# Reading mutations in a minibinder against a DUF6314 protein

The surface this binder covers is mostly β-sheet: an exposed strand edge, a patch of aliphatic and aromatic side chains, and a scattering of charged residues. It belongs to a DUF6314 domain-containing protein from Rhodobacterales.

Target sequence: MTARNINAFAGGWRISRVITDRRAGTMGRFDGRADLRADPAGGLIWEETGQLRLGDGPVLSATRRYLWQGQGARITVLFEDGRYFHDFDPSGAGAQAHHDCPPDVYDVVYDFADWPRWRCTWEVRGPRKDYRMESLHQPG

Starting 66-residue minibinder: MSELEKEAEALARHMVDIKRRLAAPGEPIIFDLSNYDKFNPEEREELKRLVKEKLKEKYKEDIRLN

Computed backbone of the complex, before any changes:
Amino acid sequence: MTARNINAFAGGWRISRVITDRRAGTMGRFDGRADLRADPAGGLIWEETGQLRLGDGPVLSATRRYLWQGQGARITVLFEDGRYFHDFDPSGAGAQAHHDCPPDVYDVVYDFADWPRWRCTWEVRGPRKDYRMESLHQPG
Amino acid sequence: MSELEKEAEALARHMVDIKRRLAAPGEPIIFDLSNYDKFNPEEREELKRLVKEKLKEKYKEDIRLN
């Protein structure tokens, strides 16, 4: 049995995301897809594209990208411009990571217990931010 | 204010809210209005121009809009 590594995340994912913005007192959703594909410059590109609605606002098509790199057994996630975001161990039933961006704090919990369905929950807190993003990923 | 200008203000404000509240500092989010079916293609191009102007001039945000 091979431990789950970065290659297990390659390919297409359907994403269902619920956003709870406690600072603004609103809820949001993102529904879309992600693809983790080879980057000609090295590593992998995680690209999400879908429809985002926050509160009663308009539905917007939105895209964002991250870079993913395998480093030993761990996955390192970088912002699109190469700055470090966080890293995690994909091999178990879950993982936790932390990202300081003063004055804000970003915490993430990964849940792989129902692999190949997996969840990612961000909690973000600061003087002007207080939100949670809960994402479900499914193959396809 | 025209219907298109009212919509452009609503969209720009909403994109700014999303970036400021839900994106990490410096994390780009790219928005796209090509499927904004409330308006025809010519109106969508004008809408895009108005939103870009508001993002840059009123909100001082470097938000990418395709």
């Amino acid at each position: 049995m091979t431990a789950r590594n970065i290659n297990a995340f390659a390919g297409g994912w359907r994403i269902s995301r619920v956003i709870t913005d406690r600072r603004a007192g609103t809820m949001g959703r993102f529904d879309g897809r992600a693809d983790l594909r080879a980057d000609p410059a090295g590593g992998l590109i995680w690209e999400e594209t879908g429809q985002l609605r926050l509160g009663d606002g308009p539905v917007l098509s939105a895209t964002r990208r991250y870079l993913w790199q395998g480093q030993g057994a761990r996955i390192t996630v970088l912002f699109e411009d190469g700055r470090y975001f966080h890293d995690f161990d994909p091999s178990g039933a879950g993982a936790q990571a932390h990202h300081d961006c003063p004055p804000d704090v970003y915490d993430v919990v990964y849940d792989f217990a129902d692999w190949p369905r997996w969840r990612c929950t961000w909690e973000v807190r600061g003087p002007r931010k207080d939100y949670r993003m809960e994402s479900l990923h499914q193959p396809g | 204010m025209s219907e298109l200008e009212k919509e452009a203000e609503a969209l720009a404000r909403h994109m700014v809210d999303i970036k400021r509240r839900l994106a990490a500092p410096g994390e780009p989010i790219i928005f796209d209005l090509s499927n904004y079916d409330k308006f025809n293609p010519e109106e969508r191009e004008e809408l895009k121009r108005l939103v870009k102007e508001k993002l840059k001039e009123k909100y001082k945000e470097d938000i990418r809009l395709n």

All structures and binding effects here are computed predictions, not measurements.

At the start, the binder's first helix lies across target Pro58, Leu60, Leu52, Leu54 and Ile19. The following loop reaches target Arg64, Tyr66 and Phe79, and a short strand pairs with the backbone of target Ser61 and Thr63. Each design is made from the best one so far, which I call the working design, and is compared with it.

## Design 1: Glu45→Lys

Binder Glu45 sits on the second helix and has no lasting contact with the target. The predicted verdict on Glu45→Lys: neutral. The lysine finds no partner either, which probably explains why reversing the charge matters so little. Binder Arg21 picks up a contact with target Ala24, but the working design stays as it is.

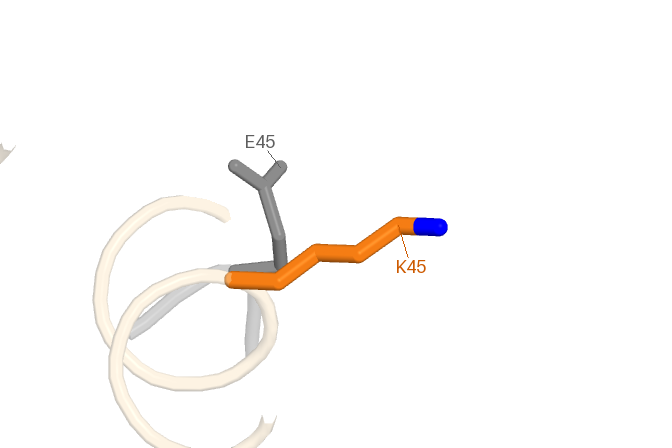
Glu45→Lys, with the old side chain gray and the new one orange; target residues, blue in close-ups, are too distant to appear here. Dashes in these pictures mark polar contacts in a single prediction; some don't hold up in repeat predictions, and the text doesn't count them.

## Design 2: Leu22→Trp, Pro28→His and Ile30→Ala

Binder Leu22, at the end of the first helix, nestles against target Ile19, Leu54, Tyr131 and Met133. Loop residue Pro28 touches target Glu80, and strand residue Ile30 pairs with target Thr63.

For this trio, predicted binding is steady, and it is not kept. Trp22 hydrogen-bonds to target Asp21, which loses its salt bridge to binder Arg21, so gains and losses may cancel. His28 only grazes the target, while Ala30 keeps the pairing, a backbone interaction.

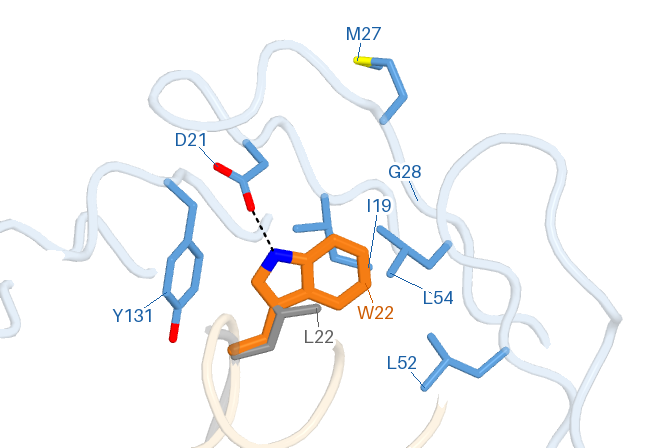
Leu22→Trp among target residues including Ile19, Asp21, Leu54 and Tyr131.

## Design 3: Leu22→Val

Here the same leucine alone gives way to a shorter hydrophobic residue. The variant is expected to keep the working design's affinity and is not adopted. Valine loses target Leu54 and Met133, and the binder loop sheds some contacts. It still meets target Ile19 and Tyr131 and keeps a backbone hydrogen bond to the latter, which may be enough.

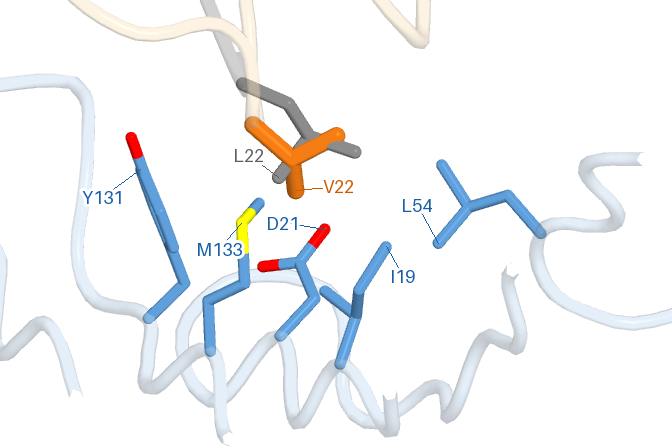
Leu22→Val with target Ile19, Asp21, Leu54, Tyr131 and Met133.

## Design 4: Arg20→Thr

Binder Arg20, on the first helix, just brushes target Lys129. After Arg20→Thr, the modelled interface is plausibly as stable as before, so arginine stays. Threonine rests against target Arg128 and makes a backbone hydrogen bond to Lys129, but binder His14 loses target Leu60, perhaps an even trade.

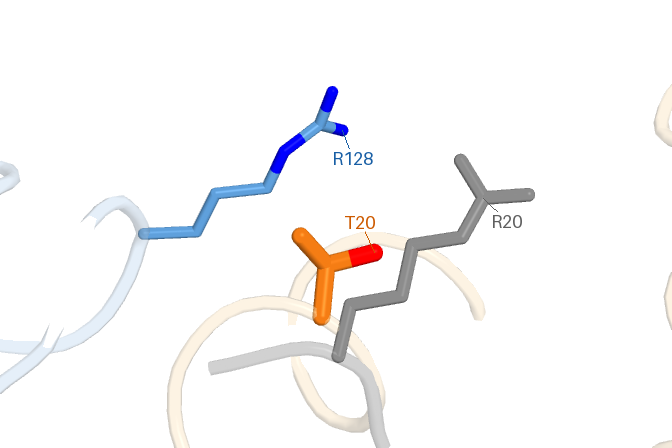
Arg20→Thr beside target Arg128.

## Design 5: Leu11→Tyr, Glu27→Trp and Asp32→His

Binder Leu11 leans on target Pro58 from the first helix, and strand residue Asp32 pairs with target Ser61. In the loop, Glu27 forms a salt bridge with target Arg64, hydrogen-bonds to Tyr66 and touches Phe79.

Predicted binding under these mutations is impaired, and they are dropped. Tyr11 and His32 both add contacts, but Trp27 trades the glutamate's polar bonds for packing, and binder Pro25 loses its backbone hydrogen bond to target Arg83. Removing the carboxylate is a likely cost, though no mutation is isolated here.

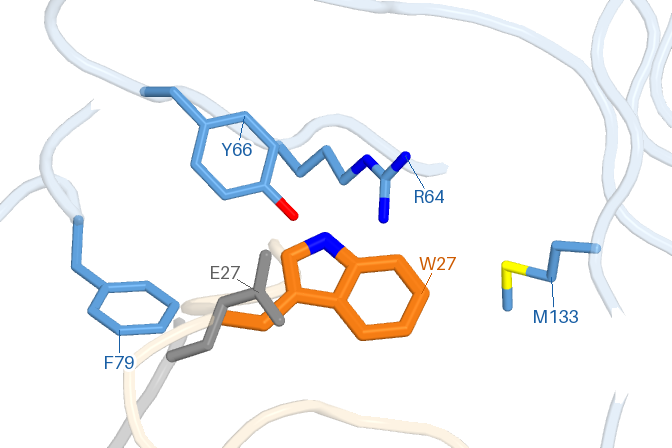
Glu27→Trp with target Arg64, Tyr66, Phe79 and Met133.

## Design 6: Arg21→Lys

Binder Arg21 reaches from the first helix to form a salt bridge with target Asp21. The computed verdict on Arg21→Lys: neutral, so it is not carried forward. Lysine keeps the charge but only skims the aspartate, while binder Ile29 gains a contact with target Arg64. This salt bridge appears dispensable.

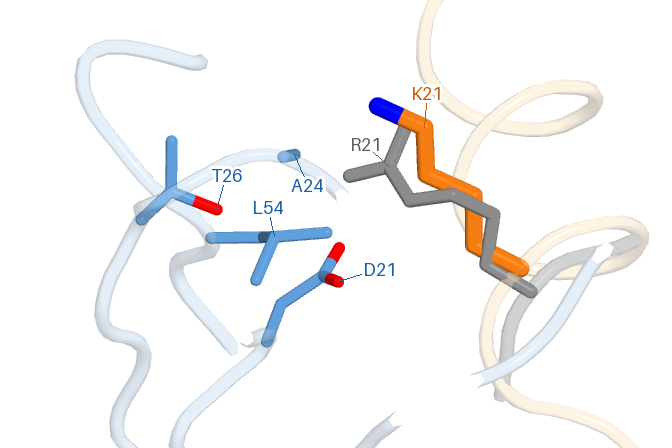
Arg21→Lys near target Asp21, Ala24, Thr26 and Leu54.

## Design 7: Leu33→Trp

Binder Leu33, in the loop after the strand, makes only glancing contact with target Leu60. For Leu33→Trp, predicted binding is lower, and leucine stays. Tryptophan makes no stable target contact, so the contacts explain little. Its bulk might disturb the binder's own packing.

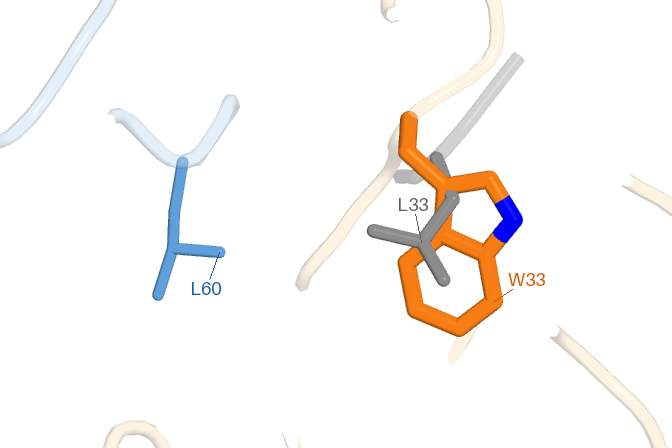
Leu33→Trp and target Leu60.

## Design 8: Ala10→Ile

Binder Ala10 lies on the first helix without a persistent target contact. The Ala10→Ile variant is predicted to gain affinity and becomes the working design. Isoleucine reaches target Pro58, and the larger nonpolar side chain probably helps by shielding more of the proline ring from water.

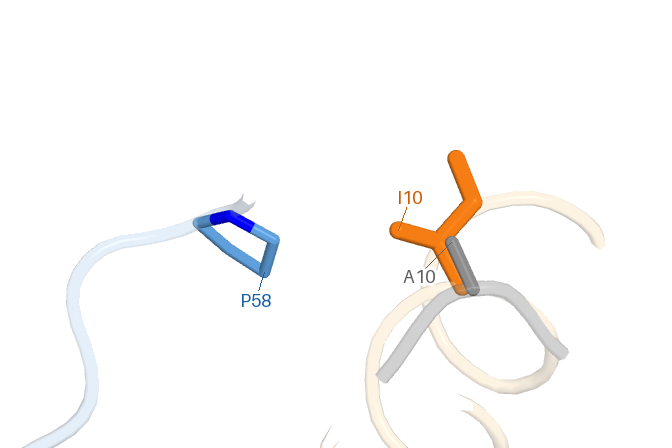
Ala10→Ile and target Pro58.

## Design 9: Phe31→Gln

Binder Phe31 sits between the two backbone-paired strand residues, with its ring against target Leu60 and Ala62. After Phe31→Gln, the modelled interface is plausibly far less stable, and the mutation is discarded. Glutamine still touches target Leu60 but loses Ala62. A polar amide is likely a poor cover for these nonpolar side chains.

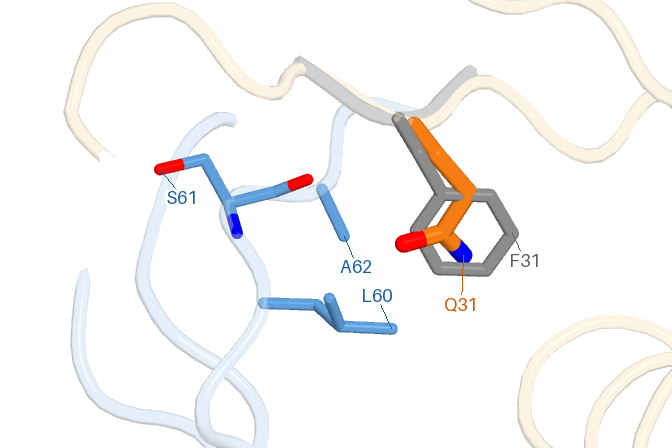
Phe31→Gln with target Leu60, Ser61 and Ala62.

## Design 10: Glu27→Asp

This shortens the binder's loop glutamate, which engages target Arg64, Tyr66 and Phe79. Predicted binding under Glu27→Asp is preserved, and the working design is unchanged. Aspartate gives up the aromatic packing but retains both the salt bridge and the hydrogen bond, suggesting that the carboxylate matters more than side-chain length.

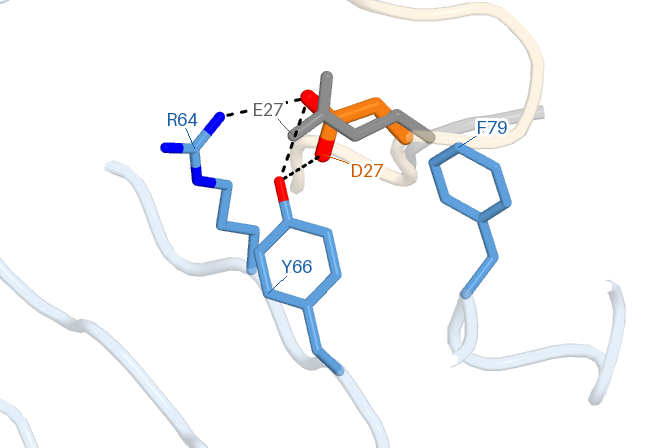
Glu27→Asp with target Arg64, Tyr66 and Phe79.

## Design 11: Arg21→Asn, Leu22→Gln and Ala24→Leu

In the working design, Arg21 bridges to target Asp21, Leu22 meets target Ile19, Leu54 and Tyr131, and loop residue Ala24 tucks against target Phe79 and Tyr106.

The predicted verdict on this set: a loss, so none is kept. Asn21 hydrogen-bonds to target Asp21, Gln22 retains only target Ile19, and Leu24 contacts target Phe85, Tyr106 and Trp122. The loop's backbone hydrogen bonds also change. Polarity at position 22 or crowding at 24 could be responsible, but their effects cannot be separated.

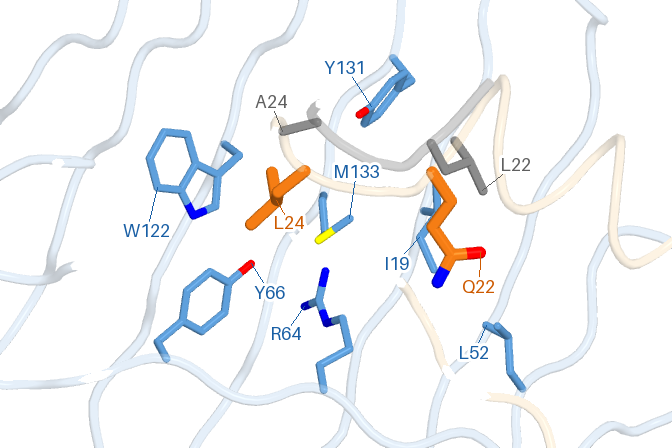
Leu22→Gln and Ala24→Leu among target residues including Ile19, Tyr66, Trp122 and Tyr131.

## Design 12: Ala23→Leu

Binder Ala23 begins the loop and hydrogen-bonds through its backbone to target Lys129. For Ala23→Leu, predicted binding is higher, and Leu23 joins Ile10 in the working design.

Leucine keeps that bond without adding a steady contact of its own. Instead, binder Leu22 now touches target Asp21 and binder Ile29 touches target Ala62. The benefit may be indirect, through how the loop settles.

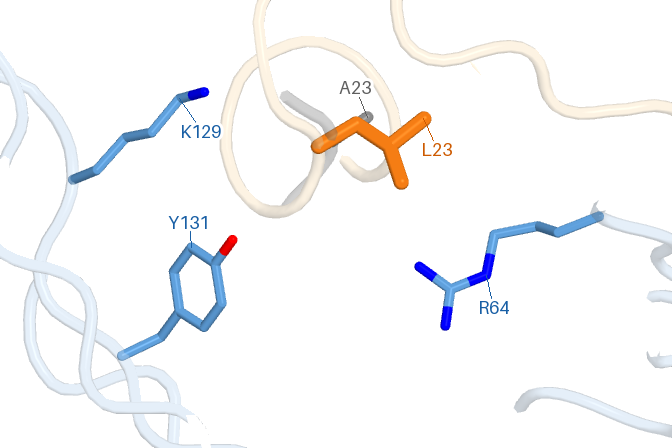
Ala23→Leu near target Arg64, Lys129 and Tyr131.

## Design 13: Leu11→Val, Pro25→Lys and Pro28→Thr

Binder Leu11 contacts target Pro58. In the loop, Pro25 touches target Cys101 and makes a backbone hydrogen bond to target Arg83, while Pro28 rests on target Glu80.

This variant is expected to gain affinity, and all three mutations enter the working design. Val11 keeps target Pro58, which binder Tyr36 now touches again. Lys25 keeps target Cys101 but loses the bond to Arg83, and Thr28 hydrogen-bonds to target Glu80. Offering that carboxylate a donor, which proline lacks, may help, though the credit belongs to the set.

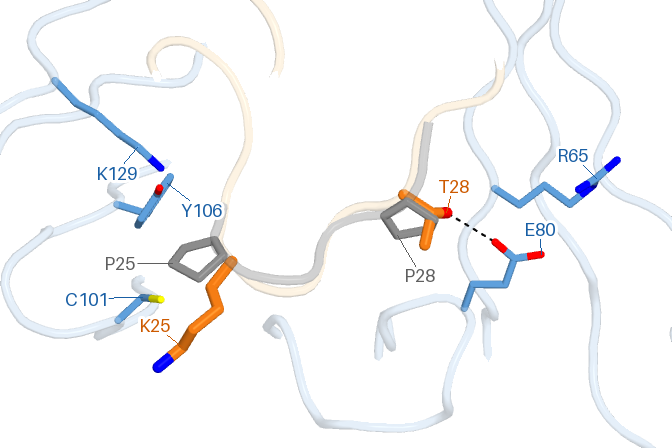
Pro25→Lys and Pro28→Thr with target Arg65, Glu80, Cys101, Tyr106 and Lys129.

## Design 14: Leu4→Val

Binder Leu4, early in the first helix, has no regular partner on the target. After Leu4→Val, the computed interface is plausibly as stable as before, and leucine remains. Valine has no partner either, so this position likely contributes little to the interface.

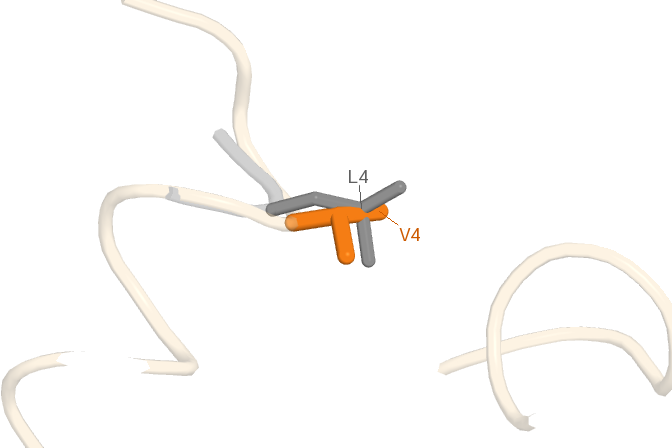
Leu4→Val, with no target residue near enough to draw.

## Design 15: Phe31→Ser

A small hydroxyl-bearing side chain replaces the binder ring that covers target Leu60 and Ala62. Predicted binding under Phe31→Ser is impaired, so phenylalanine stays. Serine scarcely reaches the target strand, and a salt bridge from binder Arg64 to target Glu80 disappears. As with glutamine, lost hydrophobic cover is the likely cause.

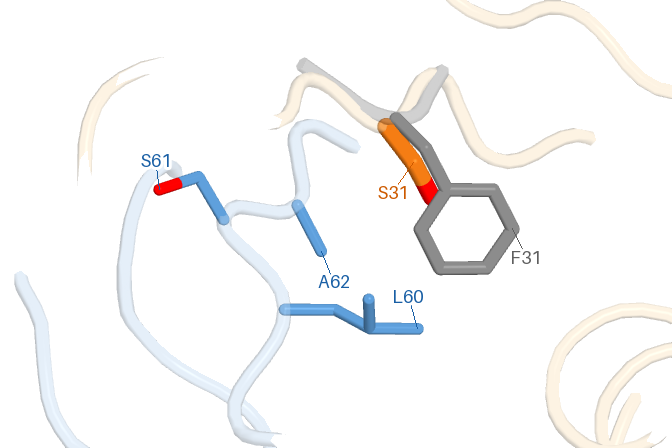
Phe31→Ser with target Leu60, Ser61 and Ala62.

## Design 16: Ile18→Leu, Arg20→Gln and Leu23→Asp

On the first helix, binder Ile18 lies against target Leu52 and Leu54. Binder Arg20 grazes target Lys129, to which binder Leu23 makes a backbone hydrogen bond.

The predicted verdict on this combination: a loss, and it is set aside. Leu18 and Gln20 keep their predecessors' contacts, Asp23 adds a salt bridge to target Arg64, and binder Leu22 loses target Asp21. The contacts do not readily explain the result. One possibility is that desolvating a second carboxylate near binder Glu27 costs more than the bridge returns.

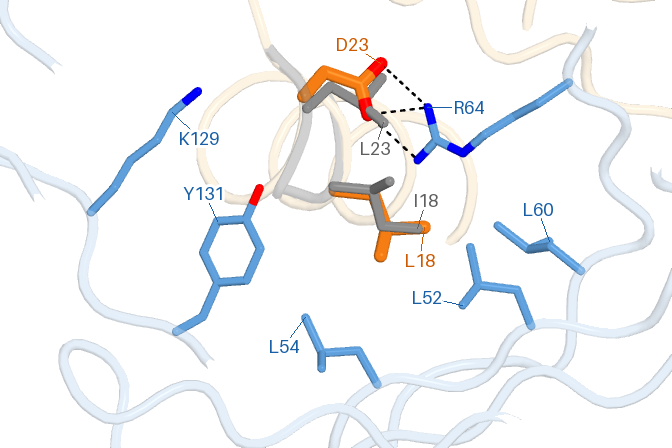
Leu23→Asp and Ile18→Leu with target Leu52, Leu54, Leu60, Arg64, Lys129 and Tyr131.

## What this target wants from a binder

The best overall is design 13, carrying Ala10→Ile, Leu11→Val, Ala23→Leu, Pro25→Lys and Pro28→Thr. It is predicted to bind far better than the start, with a confidently modelled interface.

Final sequence: MSELEKEAEIVARHMVDIKRRLLAKGETIIFDLSNYDKFNPEEREELKRLVKEKLKEKYKEDIRLN

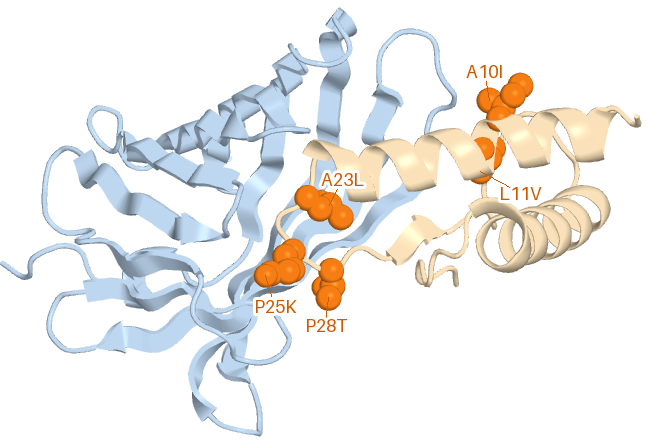
The final complex, with the target pale blue, the binder pale orange and side chains that differ from the start as orange spheres.

The predictions favor nonpolar cover along the first helix: binder Ile10 and Val11 on target Pro58, Met15 on target Leu60, and Ile18 on target Leu52 and Leu54. Binder position 22 accepts hydrophobic residues of several sizes. On the binder strand, positions 30 and 32 supply backbone pairing, with Phe31 covering target Leu60 and Ala62 between them.

In the binder loop, they favor leucine at 23 and an acid of either length at 27, facing target Arg64 and Tyr66. Binder Lys25 and Thr28 are supported only together with Val11.

They argue against polar replacements for binder Phe31 and against tryptophan at 33. Glutamine at 22, aspartate at 23, leucine at 24 and tryptophan at 27 deserve caution too, though each appears only in combination. Extra contacts alone, even a new salt bridge, do not ensure better predicted binding.